Reshaping a nanobody against a Prevotellaceae exonuclease

Our target is an exonuclease from Prevotellaceae: MSSFQKYLFFDTETTGIPQNYKAPCTDINNWPRLIQLGWLLTDAEGQILSEGNHIVRPEGFEIPKAASDVHGITTEIALAEGQSLLDVIFAFGTDLNRSDCVVGHNLDYDLHVLGAEYVRLGYDSRIMFARPTLCTMQATIDYCNIPGAYGPKWPKLMELYTKLFGKGFDGAHDAMADIVATKECFFELLRRGIVRLQ

Our starting nanobody, numbered sequentially along its chain, is this: QVQLVESGGGLVQPGGRLRLSCAASGFTVPIGAMQWYRQSPGTERELVAAIYISGGITDYGDSVKGRFTISRDNAKTTVYLEMNSLKPEDTATYYCSAWAGFVQYWGRGTQVTVSS

Folding the sequences together gives this model.
Amino acid sequence: MSSFQKYLFFDTETTGIPQNYKAPCTDINNWPRLIQLGWLLTDAEGQILSEGNHIVRPEGFEIPKAASDVHGITTEIALAEGQSLLDVIFAFGTDLNRSDCVVGHNLDYDLHVLGAEYVRLGYDSRIMFARPTLCTMQATIDYCNIPGAYGPKWPKLMELYTKLFGKGFDGAHDAMADIVATKECFFELLRRGIVRLQ
Amino acid sequence: QVQLVESGGGLVQPGGRLRLSCAASGFTVPIGAMQWYRQSPGTERELVAAIYISGGITDYGDSVKGRFTISRDNAKTTVYLEMNSLKPEDTATYYCSAWAGFVQYWGRGTQVTVSS
Repeated sequence: MSSFQKYLFFDTETTGIPQNYKAPCTDINNWPRLIQLGWLLTDAEGQILSEGNHIVRPEGFEIPKAASDVHGITTEIALAEGQSLLDVIFAFGTDLNRSDCVVGHNLDYDLHVLGAEYVRLGYDSRIMFARPTLCTMQATIDYCNIPGAYGPKWPKLMELYTKLFGKGFDGAHDAMADIVATKECFFELLRRGIVRLQ
Repeated sequence: QVQLVESGGGLVQPGGRLRLSCAASGFTVPIGAMQWYRQSPGTERELVAAIYISGGITDYGDSVKGRFTISRDNAKTTVYLEMNSLKPEDTATYYCSAWAGFVQYWGRGTQVTVSS
């Protein structure tokens, strides 16, 4: 079935949430701005081949307090430590191009956030959607089977991780810790046969 | 016509030094990244080093980190790889690569051989 040799895991920190989760990437006023991009490229066994973790310099906008209260990156920090968006996008693109499959928890959100940044830079956002994907959130709704108002709820990463491993993971507010946890969940789900790759 | 032309390869003793150069010409779209890859017989081509538009981000393969340095001369559209403390394991064909408009371009490669 799957002959994938390399997996890309990524996660974003942003200025907030979109007005409409169903809007296309070309609706750039709908989608929040990228503040941090983290990723891992792994082989088929989960060995890390490459990684990146970069704060993005906010050009022409400020980071709302509601966002920085969640991820800890203020406008001041991002101006002092951030890299240019274009450098971050091309560094990410180097590993994206090497990958066979893109994985994330609540992945569609992150794909659209990055896709909108591609559009703002004058690039084709379709590059973000060109590869097979697996969303560890969507793929495990039934496995996690957490009661919700309208059937099983969408599991948070920590809920999935705890169900798989019987414990939480450290550093839950650190972008790289979340990506490592997603990687661990993904490979365990594959090993148990709970998810299958398309 | 787009061209990437490598130079500076050769035979060197273990512990030696080499400097590879890659001259880019003919690009009509801005180059977003310039990179060095290498390939030994029977292996996949592997990323050695990368430098991006502003030079604020550089990446290195684990096996060369601390020994190799990538740099760029934007006035000449040239990227360099300074290779220090060379080991027999560094023997490979070294390829220059550039990303322009999300299209990856390759040079023809230059041979580096580290042997006593």

However plausible they look, all the structures and binding effects here are computed predictions, not measurements.

1. We begin with G56R, in the binder's CDR2 loop, where Gly56 only grazes the target's Gln83 and Asp87. As modeled, the swap appears to enhance binding, so this variant becomes the parent, the best design so far, on which we build. Oddly, Arg56 sits near a like charge, the target's Arg57, while elsewhere the binder's framework residue Leu47 gains contact with the target's Arg98. The local contacts don't explain the gain, though replacing a flexible glycine may steady the loop.

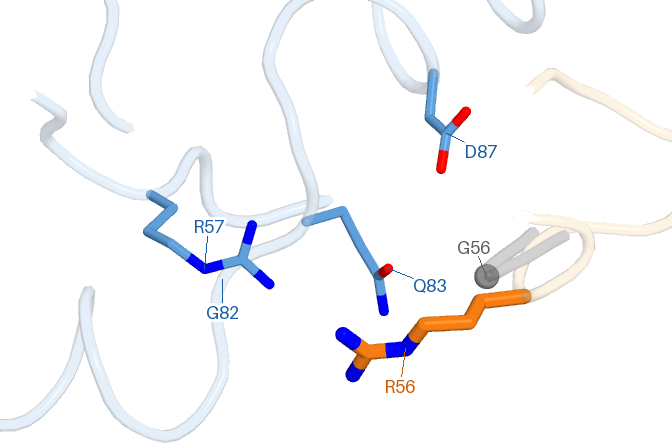
G56R, with the old residue in gray, the new one in orange, and the target's Arg57, Gly82, Gln83 and Asp87 in blue. Only one of the repeated predictions is pictured each time, with dashes for its possible hydrogen bonds; the description keeps to bonds found in a majority of the models.

2. Next comes S54Y, also in CDR2. Ser54 hydrogen-bonds to the target's Asp87 through both backbone and side chain. Set against the parent, the variant's predicted affinity comes out far behind, so serine stays. Tyr54 keeps the backbone bond and lies against the target's Ser84, Leu86 and Asp87, but the side-chain bond is gone. Extra surface probably cannot replace a small hydroxyl well placed beside a carboxylate.

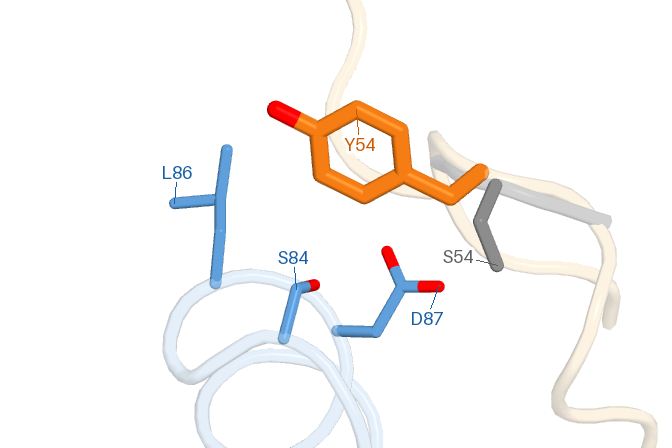
S54Y beside the target's Ser84, Leu86 and Asp87.

3. We move to CDR3 for F102T. Phe102 rests against the target's Tyr118 and Tyr123. In the prediction, this swap renders the binder far stickier, and we carry it forward. Thr102 keeps the contact with Tyr118 and gives up Tyr123. A lost contact hardly explains so large a gain, but perhaps a small, partly polar side chain fits here more comfortably than a ring.

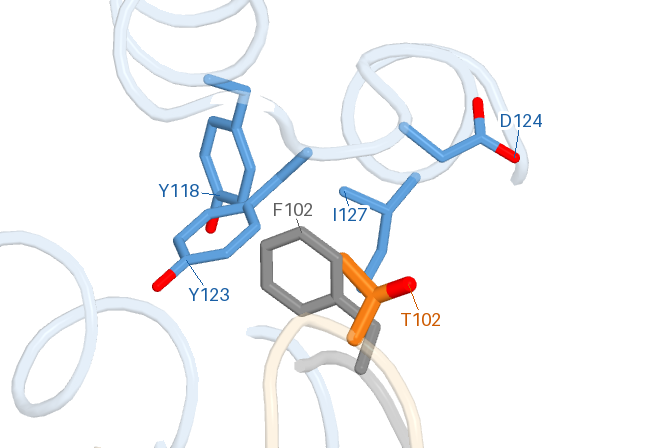
F102T among the target's Tyr118, Tyr123, Asp124 and Ile127.

4. This step is I53F, in CDR2. Ile53 leans on the target's Leu86, and its backbone hydrogen-bonds to the target's Asp87. By the prediction, the variant may well bind about as tightly as the parent, which we keep. Phe53 makes the same contacts, while the binder's Tyr52 loses its packing against Asp87. The larger ring seems to buy nothing overall.

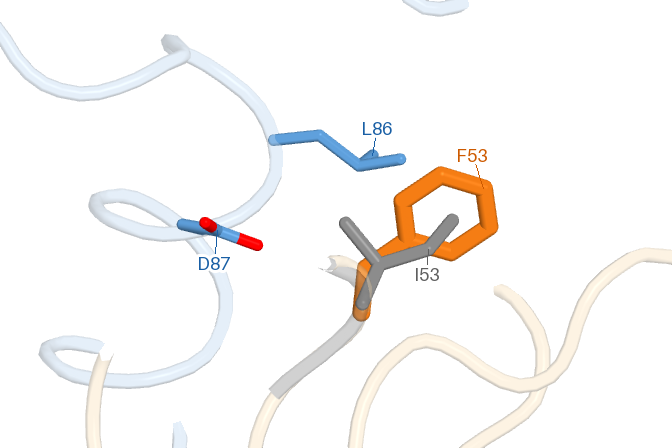
I53F with the target's Leu86 and Asp87.

5. With S54L we return to the serine whose hydroxyl and backbone both engage the target's Asp87. As a result of this swap, predicted affinity decreases sharply, and the parent stands. The variant cannot be placed reliably on the target, so I have no new contacts to describe. Leucine, like tyrosine, is bulkier than serine and would not reproduce its side-chain bond, which may account for both losses.

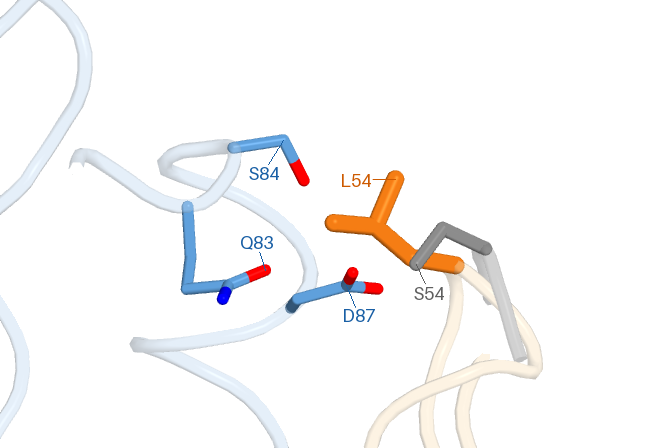
S54L laid onto the parent's pose, with the target's Gln83, Ser84 and Asp87.

6. Now take I53T, at the isoleucine that meets the target's Leu86 with its side chain and Asp87 with its backbone. If I had to sum up the prediction in a word, it'd be neutral, so Ile53 stays. Thr53 preserves both interactions. With phenylalanine and threonine both tolerated, I infer that the backbone's position matters more here than the exact side chain.

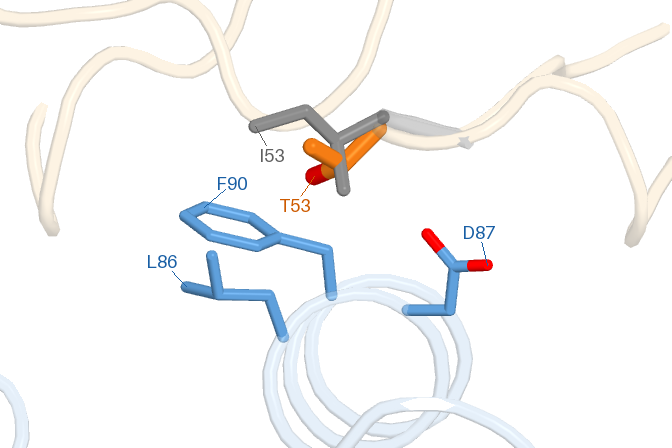
I53T near the target's Leu86, Asp87 and Phe90.

7. Over in CDR1 we have G32M, where Gly32 just brushes the target's Phe90. The modeled swap appears to impair binding severely, and we leave it behind. Met32 presses against Phe90, but the binder's Ala33 loses its own contact with that ring. The binder's Thr102 also shifts from the target's Tyr118 to Tyr123, and its Ile57 picks up the target's Val88. The added bulk seems to nudge the whole interface out of position.

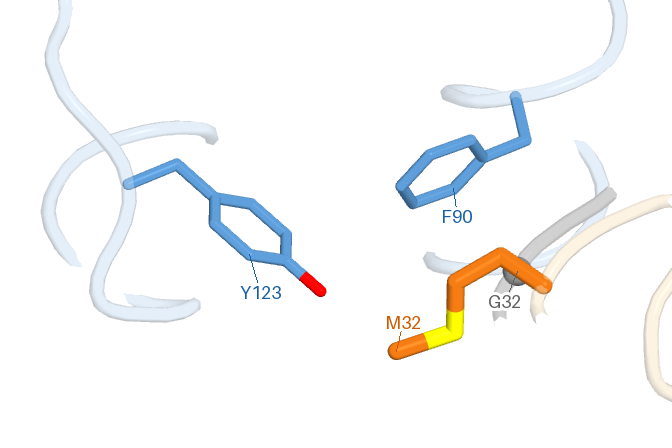
G32M beside the target's Phe90 and Tyr123.

8. Our next swap is Y52W, in CDR2. Tyr52 lies along a target helix, touching Asp87, Phe90, Ala91 and Thr94, and hydrogen-bonds to that threonine. Against the parent, computed affinity comes out far behind, so we keep tyrosine. No trustworthy bound arrangement emerges. Tryptophan is aromatic too, but it is larger and lacks the hydroxyl, and either difference could spoil the fit.

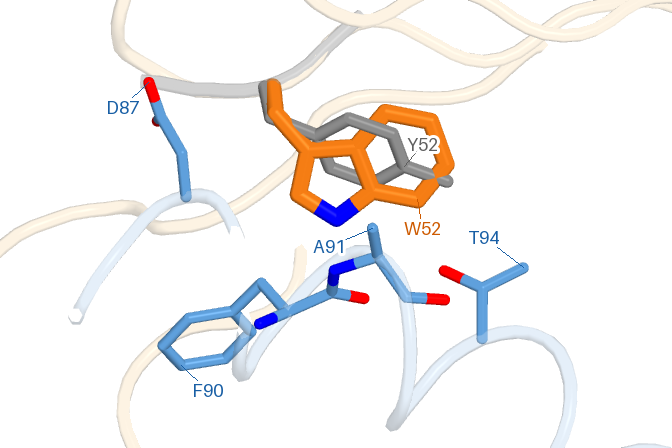
Y52W with the target's Asp87, Phe90, Ala91 and Thr94.

9. Consider G101F, in CDR3, where Gly101 makes only glancing contact with the target's Phe90 and Tyr123. This swap is predicted to render the binder far less sticky, and the parent is unchanged. The variant's placement is too uncertain to read contacts from. My guess is that the loop needs either glycine's small size or its unusual backbone freedom.

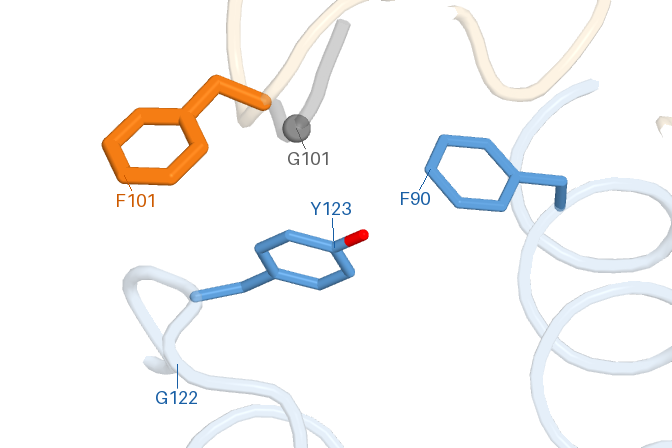
G101F laid onto the parent's pose, with the target's Phe90, Gly122 and Tyr123.

10. Back in CDR2, the step is I57T. The binder's Ile57 nestles against the target's His54, Gln83 and Asp87. Taken alone, this variant is expected to bind less tightly than the parent, so isoleucine stays. Thr57 still touches Asp87 and adds a hydrogen bond to it, but no longer reaches His54 or Gln83. Apparently the new bond does not repay the lost packing.

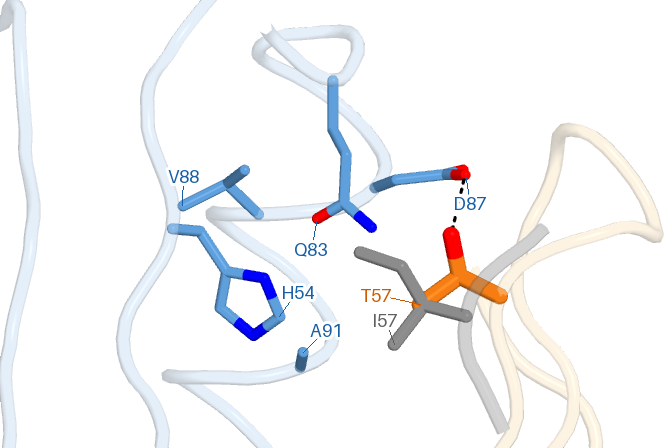
I57T among the target's His54, Gln83, Asp87, Val88 and Ala91.

11. R56L revisits the binder's Arg56, which in the parent only skims the target's Gln83. With this swap, predicted affinity roughly holds, and we stay with arginine. Leu56 has the same faint contact. Since an uncharged side chain does about as well, the gain in the first step probably owes more to replacing glycine than to adding a charge.

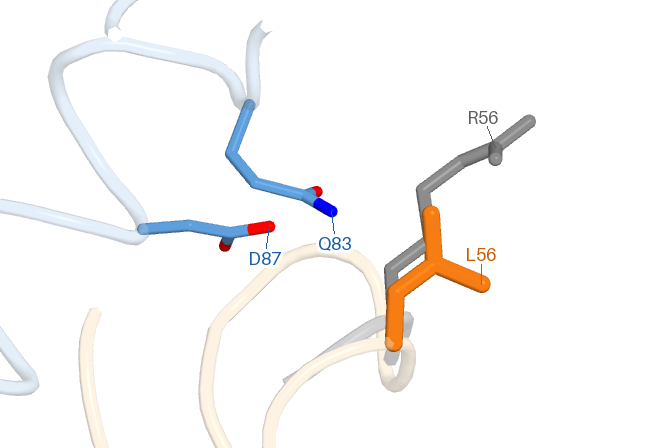
R56L near the target's Gln83 and Asp87.

12. Now for W99V, in CDR3, where Trp99 lies against the target's Phe90 and Asn97. My one word for the predicted outcome would be better, and this variant becomes the parent. Val99 retains Phe90 and lets go of Asn97. The contacts alone don't account for the gain, but a compact hydrophobic group may serve Phe90 well enough while being easier to accommodate.

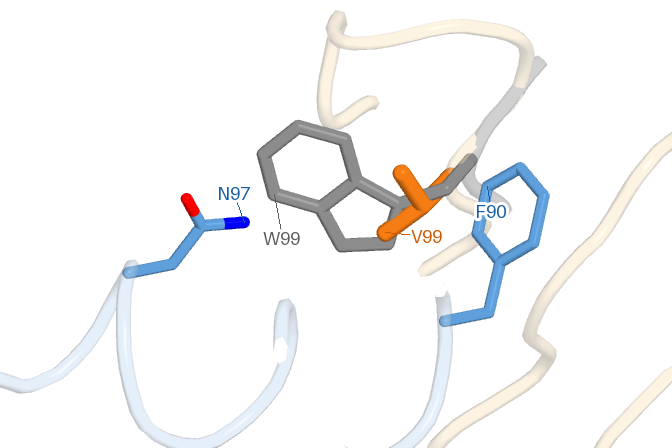
W99V beside the target's Phe90 and Asn97.

13. G101F comes up again, this time with Val99 nearby in the loop. Gly101 still lightly touches the target's Phe90 and Tyr123. Modeled in this setting, the swap appears to impair binding greatly, so glycine remains. Phe101 does settle against Tyr123, yet that evidently isn't enough. A large loss with either tryptophan or valine at position 99 suggests the constraint belongs to position 101 itself.

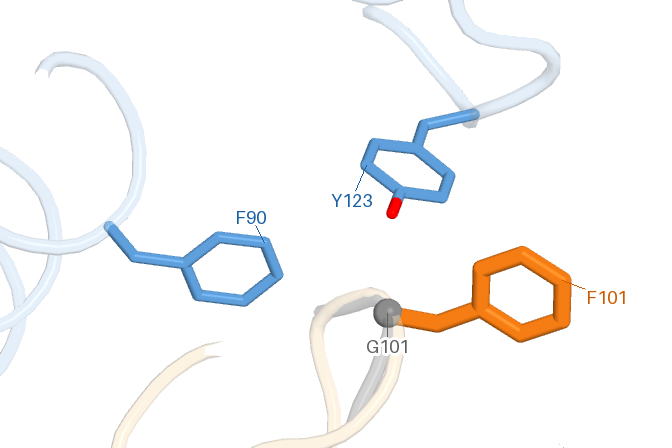
G101F with the target's Phe90 and Tyr123.

14. We turn to G32F, at the CDR1 glycine that sits just within reach of the target's Phe90. Compared with the parent, predicted affinity trails by a wide margin, and we drop the swap. You might picture the rings stacking, but no dependable structure supports that. As with methionine, I suspect there is too little room.

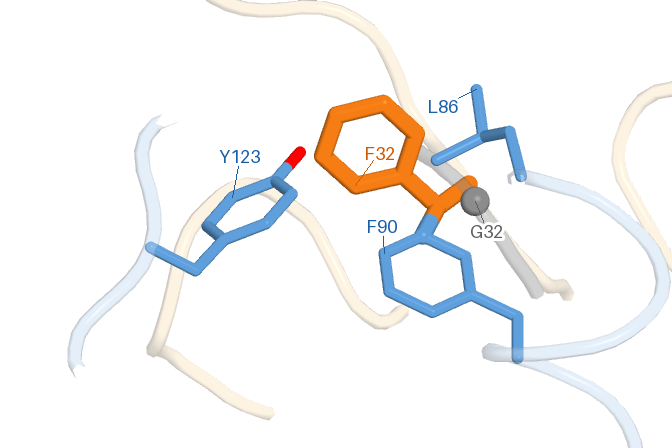
G32F near the target's Leu86, Phe90 and Tyr123.

15. Here is Y52D, replacing the tyrosine that spans the target's Asp87, Phe90 and Ala91 and bonds to its Thr94. In the calculation, this leaves the binder much less sticky, so the parent stands. There is no reliable pose to inspect. Aspartate gives up the ring and its reach, and its negative charge might also repel Asp87.

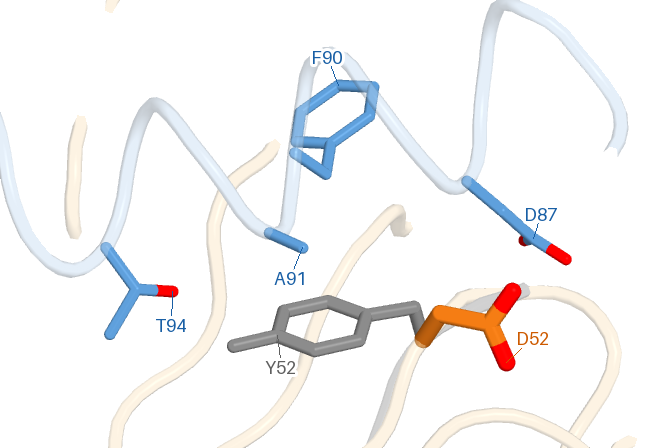
Y52D laid onto the parent's pose, with the target's Asp87, Phe90, Ala91 and Thr94.

16. G32R puts a long, charged side chain where the binder's Gly32 grazes the target's Phe90. Going by the prediction, this variant may well bind far less tightly than the parent, and we keep glycine. Its position on the target is unresolved. Flexible, aromatic and charged replacements all fare badly here, which points to their shared bulk, or to a backbone shape that favors glycine.

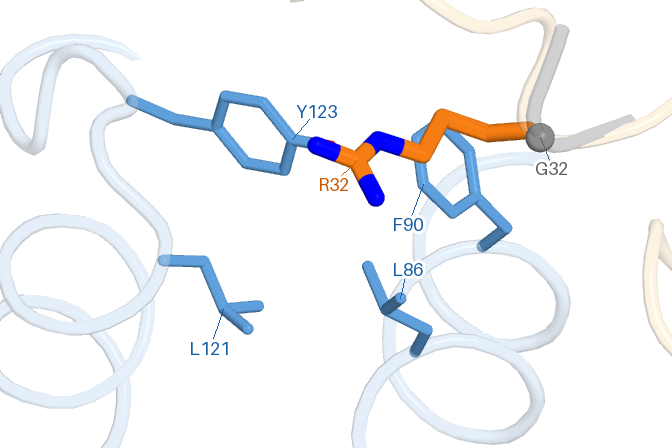
G32R laid onto the parent's pose, with the target's Leu86, Phe90, Leu121 and Tyr123.

17. Y52Q puts a neutral amide in place of the ring that covers the target's Asp87, Phe90, Ala91 and Thr94, and whose hydroxyl bonds to that threonine. As a result, computed affinity falls steeply, and tyrosine stays. The bound geometry is again uncertain. Glutamine can form hydrogen bonds and carries no charge, so repulsion cannot be the whole story at this position. Together with tryptophan and aspartate, it suggests the site needs tyrosine's particular pairing of ring and hydroxyl.

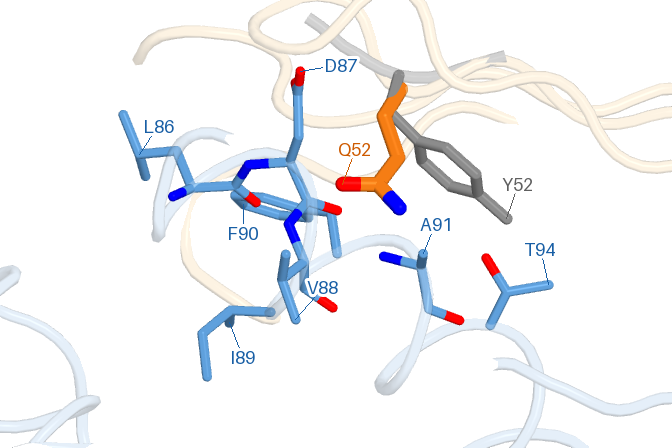
Y52Q laid onto the parent's pose, with target residues including Asp87, Phe90, Ala91 and Thr94.

That leaves G56R+W99V+F102T as our best design. It is predicted to bind far better than the starting nanobody, and its interface is modeled with confidence. Here is its sequence: QVQLVESGGGLVQPGGRLRLSCAASGFTVPIGAMQWYRQSPGTERELVAAIYISGRITDYGDSVKGRFTISRDNAKTTVYLEMNSLKPEDTATYYCSAVAGTVQYWGRGTQVTVSS

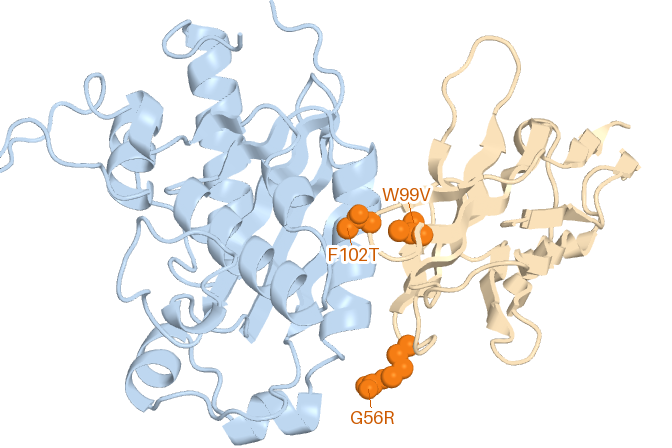
The final complex, with the target in pale blue, the binder in pale orange, and the side chains changed by G56R+W99V+F102T as orange spheres.

So what does this target want from a binder? The predictions favor a close fit to the helix carrying its Leu86, Asp87, Phe90, Ala91 and Thr94, with CDR2 doing much of the work. In that loop they favor tyrosine at 52 to lie along the helix and bond to Thr94, serine at 54 to bond to Asp87, and a hydrophobic isoleucine at 57 to reach the target's His54 and Gln83. Binder position 53 is more forgiving, and at 56 arginine and leucine do about equally well, with glycine less favored.

Around the target's Phe90, Tyr118 and Tyr123, the predictions favor small binder residues: glycine at 32 and 101, valine at 99 against Phe90, and threonine at 102, which in the final model touches the target's Tyr118 and Ile127. That model also has the binder's Ala33 against Phe90, its Gln35 bonded to Thr94, its Leu47 against the target's Thr94 and Arg98, and its Glu44 in a salt bridge with the target's Lys6, though no swap tests these positions.

What the predictions warn against is adding bulk at binder positions 32, 54 or 101, replacing Tyr52, or trading Ile57's packing for a hydrogen bond. On this surface, they favor a side chain that fits over one that simply touches more.